# Side-chain swaps in a minibinder against a LAGLIDADG endonuclease

Target, a LAGLIDADG endonuclease from Gigaspora margarita (possibly a single domain): MSKKQCTTLLSLILGIFVGGPLENVTAEKFTNLIDSFDKNNKINNVLKKPENKHGHLHFKSKSEAEEAYKSFNNERCIIDDKDLQKKTSSFKALIRRSDTQDLEGFLRNDNEFGDLNITKKFFAKLYEEEITPNSFIKLKKANLKKCGLKIGPSLEVKDYISKLG

Starting binder, 74 residues: NSLSEEERYERKIREAREVIEELEEEDDDFVQYMASEFRSKADELAKQSDGNYDFYAVGHVRFTLFLFIYYYFN

The site was mostly helical, with hydrophobic target residues such as F91, L94, F106, I137 and L164 beside the charged R97, D99 and D102. The binder met it mainly through helices 1 and 3.

All structures and binding changes here were computed, not measured. Each mutant was built from and compared with the template, the best design up to that point.

## L67→E

Binder L67, in helix 3, rested against target F106 and L164. The swap to glutamate was predicted to diminish binding sharply. No reliable bound arrangement emerged, probably because a charge is costly to bury among hydrophobic side chains.

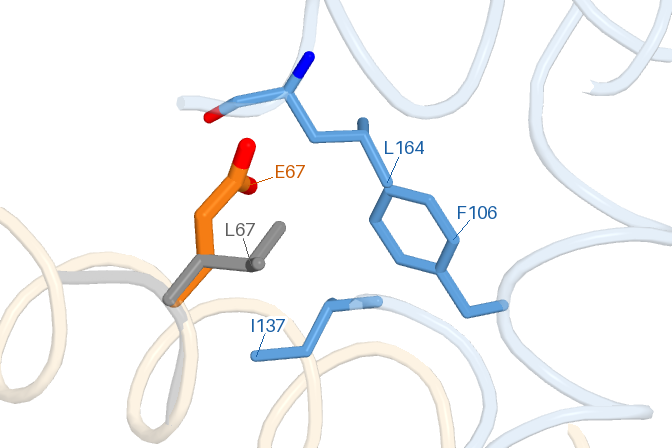
L67→E overlaid on the template's pose near target F106, I137 and L164, with the old side chain gray, the new one orange and target residues blue. These views use one predicted model apiece and draw its polar contacts as dashes; some don't hold up in repeat predictions, and the text doesn't count them.

## E22→P

In helix 1, E22 touched target K87 and hydrogen-bonded to S90. Predicted binding was essentially unchanged with proline, and the template stayed. P22 kept the K87 contact while the binder shifted, letting its E18 form a backbone hydrogen bond with S90 and its L23 reach F91. These gains may have offset the lost bond.

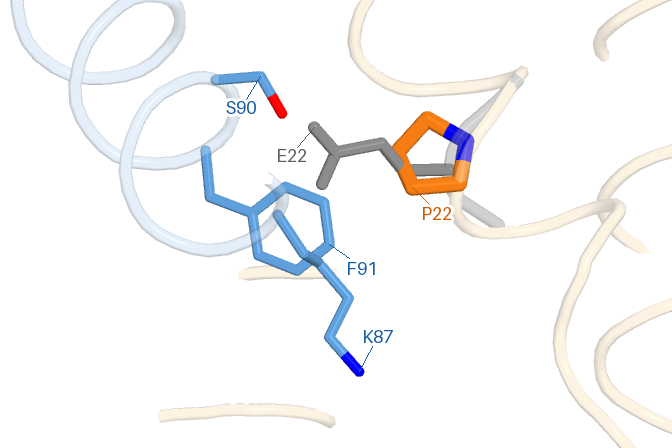
E22→P near target K87, S90 and F91, with the old binder overlaid on the new pose.

## K12→I

K12 of helix 1 formed salt bridges with target D99 and D102 and a hydrogen bond with Q101. Isoleucine was expected to reduce affinity greatly. The model found no convincing pose, suggesting that this acidic patch needed a positive partner.

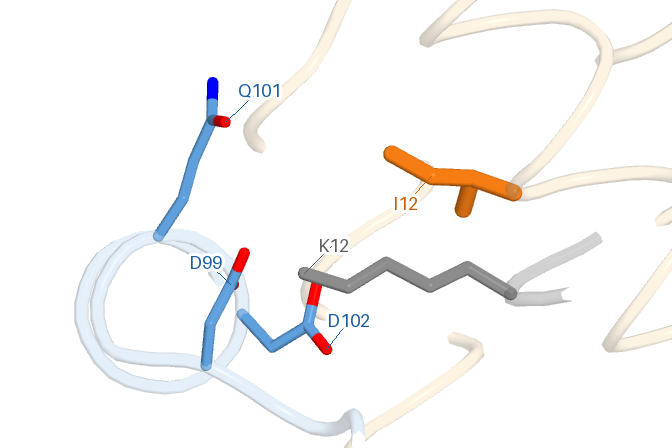
K12→I beside target D99, Q101 and D102.

## D27→N

The binder's loop residue D27 only grazed target E51 and N52. This mutant was predicted to boost binding and became the template. The binder repositioned, but N27 made no lasting target contact. Removing a negative charge near E51 may have helped, though the contacts did not establish a cause.

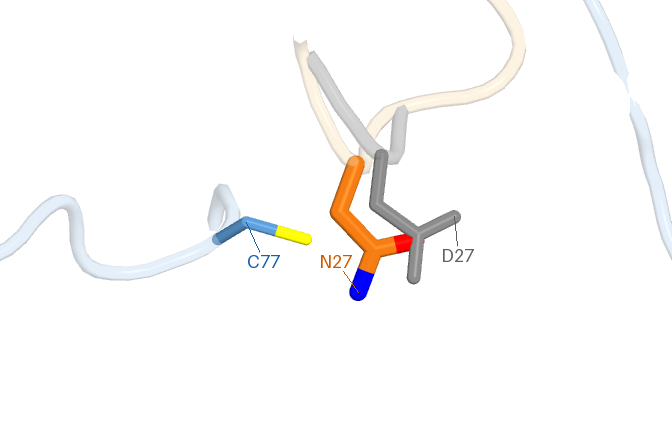
D27→N near target C77, with the old binder overlaid on the new pose.

## V19→L

V19, in helix 1, nestled against target S90, F91 and L94. A large drop in affinity was expected with leucine. L19 retained only S90, the binder moved, and its F63 lost target L164. The spot seemed to require valine's compact shape as well as its hydrophobicity.

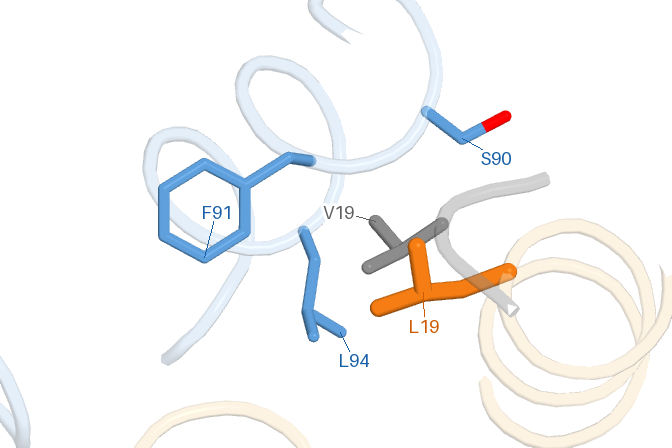
V19→L beside target S90, F91 and L94.

## K12→P and V19→N

Binder K12 paired with target D99 and D102, while V19 sat against S90, F91 and L94. Together, the swaps were predicted to diminish binding severely. No dependable pose remained. Either could have been responsible: proline removed the charge and can disrupt a helix, while asparagine put a polar group against hydrophobic residues.

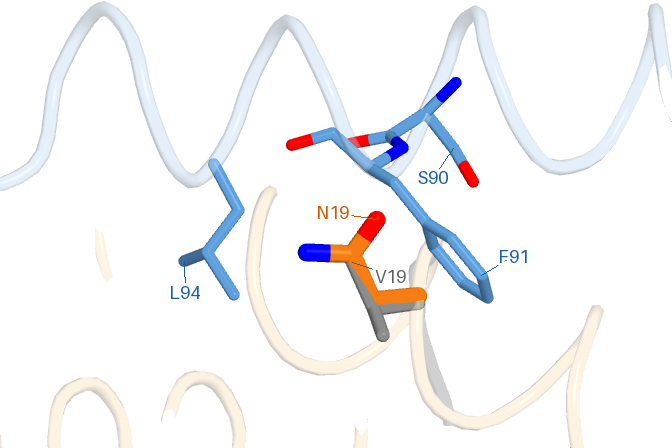
V19→N overlaid on the template's pose near target S90, F91 and L94.

## E15→G, F55→W and F63→D

E15 in helix 1 formed a salt bridge with target R97. In helix 3, F55 touched Q101, and F63 lay among L103, F106, P133 and L164. The triple mutant was expected to reduce affinity drastically. It could not be placed on the target with confidence. Aspartate in a hydrophobic pocket was a plausible cause, but the lost salt bridge or bulkier tryptophan could also have contributed.

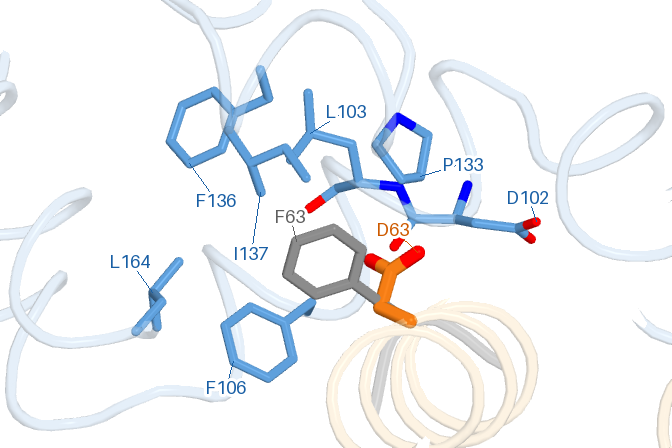
F63→D overlaid on the template's pose amid target residues including L103, F106, P133 and L164.

## E44→V

E44, in helix 2, had no persistent contact with the target. Valine left predicted binding about level and was not kept. V44 likewise stayed clear of the target, which probably explained the indifference, although a shift brought binder L65 against target L94.

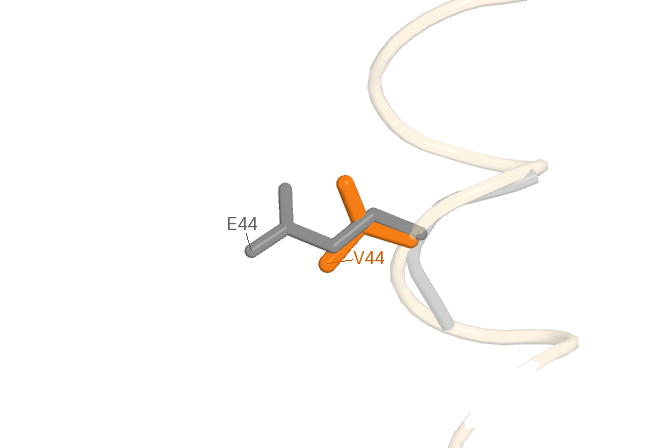
E44→V with the old binder overlaid on the new pose and no target residue near enough to draw.

## R62→L

From helix 3, R62 touched target L94, formed a salt bridge with D102 and hydrogen-bonded to the backbone of R97. Leucine was predicted to diminish binding substantially. L62 merely leaned on D102, and as the binder moved, its K12 lost the bond to Q101. Leaving D102 without arginine's charge was the likely cost.

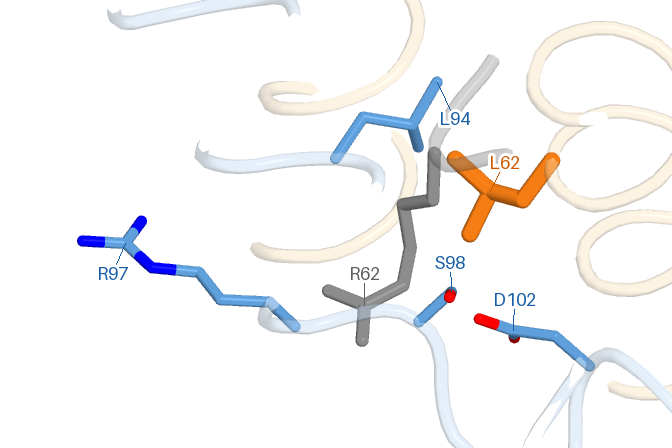
R62→L beside target L94, R97, S98 and D102.

## E26→S, Y56→D and H60→F

Loop residue E26 formed a salt bridge with target K87. In helix 3, Y56 lay along E104, G105 and R108, hydrogen-bonding to E104, and H60 touched F106 and N109. The combination was expected to enhance affinity, and all three swaps entered the template.

S26 hydrogen-bonded to target D81, D56 touched only G105, and F60 added C6 and L9 to histidine's partners. Binder helix 2 also gained contacts, with F30 and V31 meeting I79 and F38 meeting L9. Broader hydrophobic packing may have driven the gain, but no single swap could be credited.

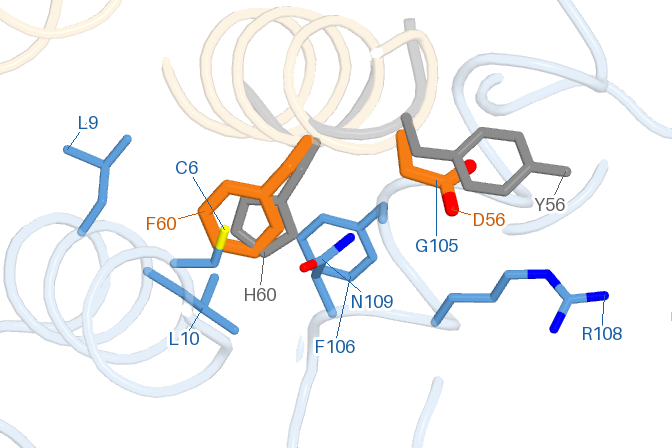
H60→F and Y56→D near target residues including C6, L9, G105, F106 and N109.

## A57→K

A57, in helix 3, just brushed target M1 and N109. Lysine made no appreciable difference to expected affinity, so the template stood. K57 reached M1 and C6 and hydrogen-bonded to N109, while binder R62 lost its bond to the R97 backbone, perhaps an even trade.

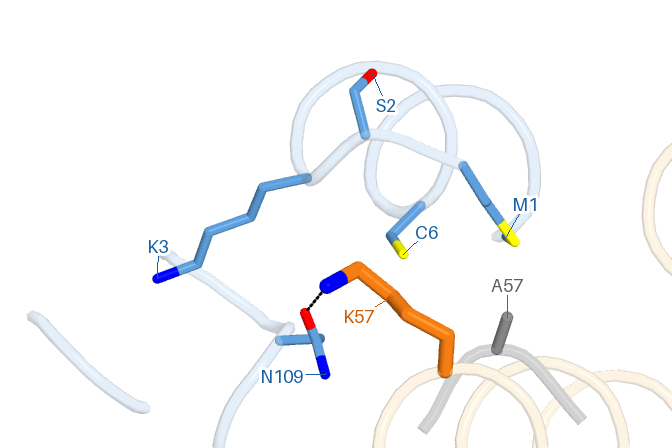
A57→K near target M1, S2, K3, C6 and N109.

## A42→V and A57→K

A42 in helix 2 made no regular target contact, and A57 lightly touched target M1 and N109. This pair was predicted to boost binding, and both swaps were carried forward.

K57 again met C6 and bonded to N109. V42 stayed off the target, but binder E44 now hydrogen-bonded to the M1 backbone and F60 reached L10. Since lysine alone had been neutral, valine apparently made the difference, at least alongside K57, possibly by adjusting how helix 2 sat.

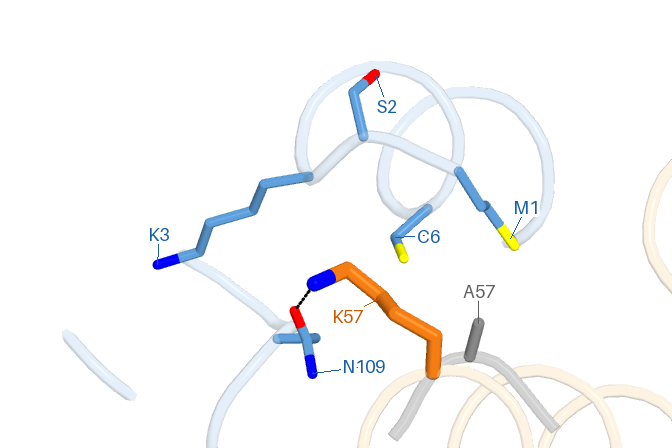
A57→K in the double mutant, near target M1, S2, K3, C6 and N109.

## D56→F

Binder D56 touched target G105. Phenylalanine was expected to reduce affinity and was not adopted. F56 added E104 and R108, but in helix 2, E37 lost target L12, K41 lost M1, and E44 lost its bond to the M1 backbone. The ring's local gains seemed to come at the expense of that helix.

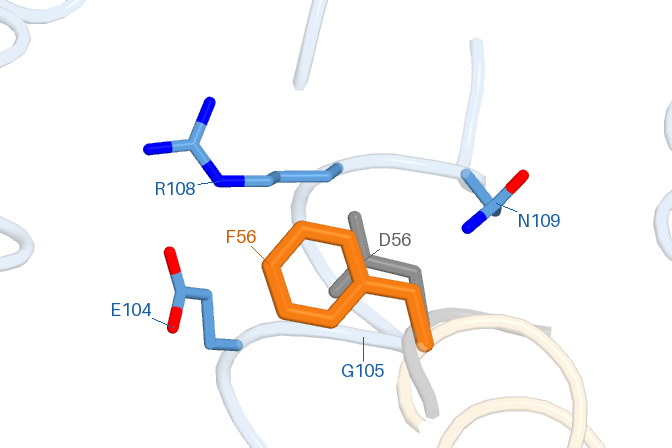
D56→F beside target E104, G105, R108 and N109.

## M34→T and F60→W

M34 in helix 2 lay against target L12 and I13, while F60 contacted C6, L10, F106 and N109. The mutant was predicted to diminish binding markedly. T34 no longer reached the target, W60 kept only F106 and N109, and the shifted helix 2 lost further contacts with L12 and M1. Threonine may have been too short, tryptophan too large, or both.

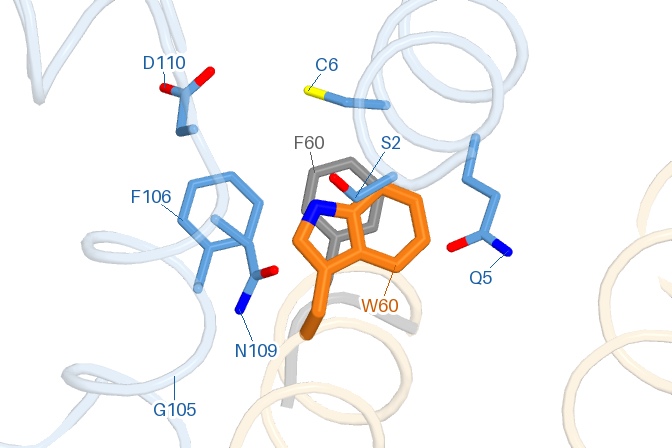
F60→W near target residues including C6, F106 and N109.

## T64→H

T64, in helix 3, fitted against target L9 and I13. With histidine, affinity was expected to fall steeply. H64 only skimmed F106, the binder moved, and its Y33, M34 and E37 all lost target L12. The larger, polar ring probably could not fit where threonine had.

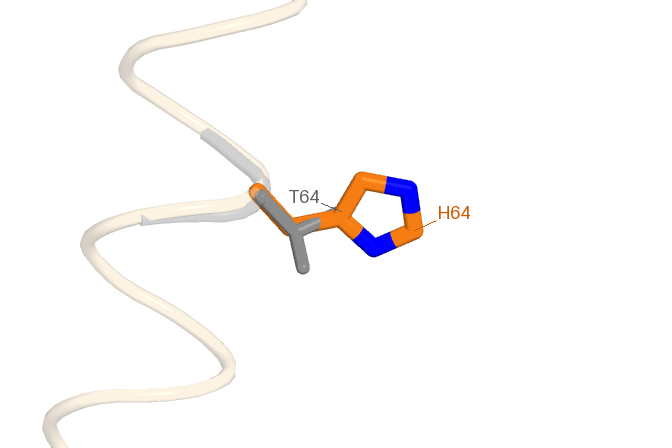
T64→H with the old binder overlaid on the new pose and no target residue near enough to draw.

## R8→H, F55→S and L67→W

R8 in helix 1 grazed target Q101, F55 rested on it, and L67 contacted I13, F106 and L164. These swaps were predicted to diminish binding heavily. H8 lost contact, and S55 scarcely reached Q101. W67 touched L10 and hydrogen-bonded to the L164 backbone, while binder Y71 lost L164 and G165. Crowding by tryptophan was plausible, though inseparable from the other swaps.

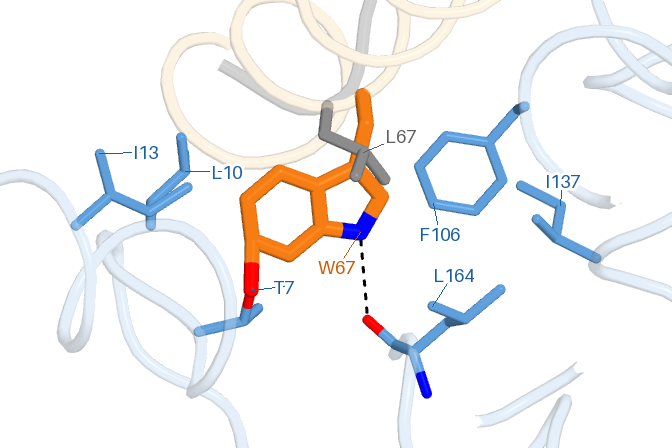
L67→W among target T7, L10, I13, F106, I137 and L164.

## The final design

The best design was the A42→V and A57→K mutant, which also carried D27→N, E26→S, Y56→D and H60→F. Its interface was modelled confidently, and it was predicted to bind far better than the starting binder.

Final sequence: NSLSEEERYERKIREAREVIEELEESNDDFVQYMASEFRSKVDELAKQSDGNYDFDKVGFVRFTLFLFIYYYFN

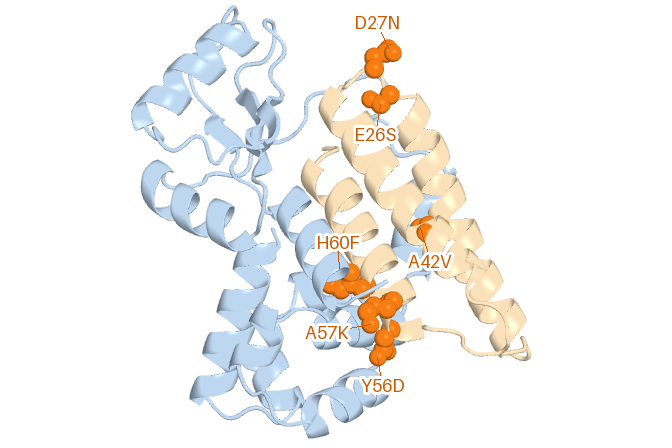
The final complex, with the target pale blue, the binder pale orange and side chains that differ from the start as orange spheres.

## What this target wants

The predictions favored a hydrophobic face on binder helix 3, with F60, F63, F66 and L67 covering target L10, I13, F106, P133, I137 and L164. Helix 2 extended that face, with M34 and F38 against the target's L9, L12 and I13. Evidence was most direct for leucine at 67, and came from combined swaps or contacts alone for the others.

Single swaps supported positive side chains at binder positions 12 and 62, facing target D99 and D102, and compact ones at 19 and 64. At the margins, the predictions preferred asparagine to aspartate at 27, aspartate to phenylalanine at 56, and valine at 42 alongside lysine at 57. Position 22 tolerated proline, and 44 tolerated valine before it had engaged the target.

The predictions argued against burying acids in the hydrophobic face, removing the charges that meet the acidic patch, and enlarging closely fitted residues. Extra contacts at one position were not enough when a neighboring helix lost its hold.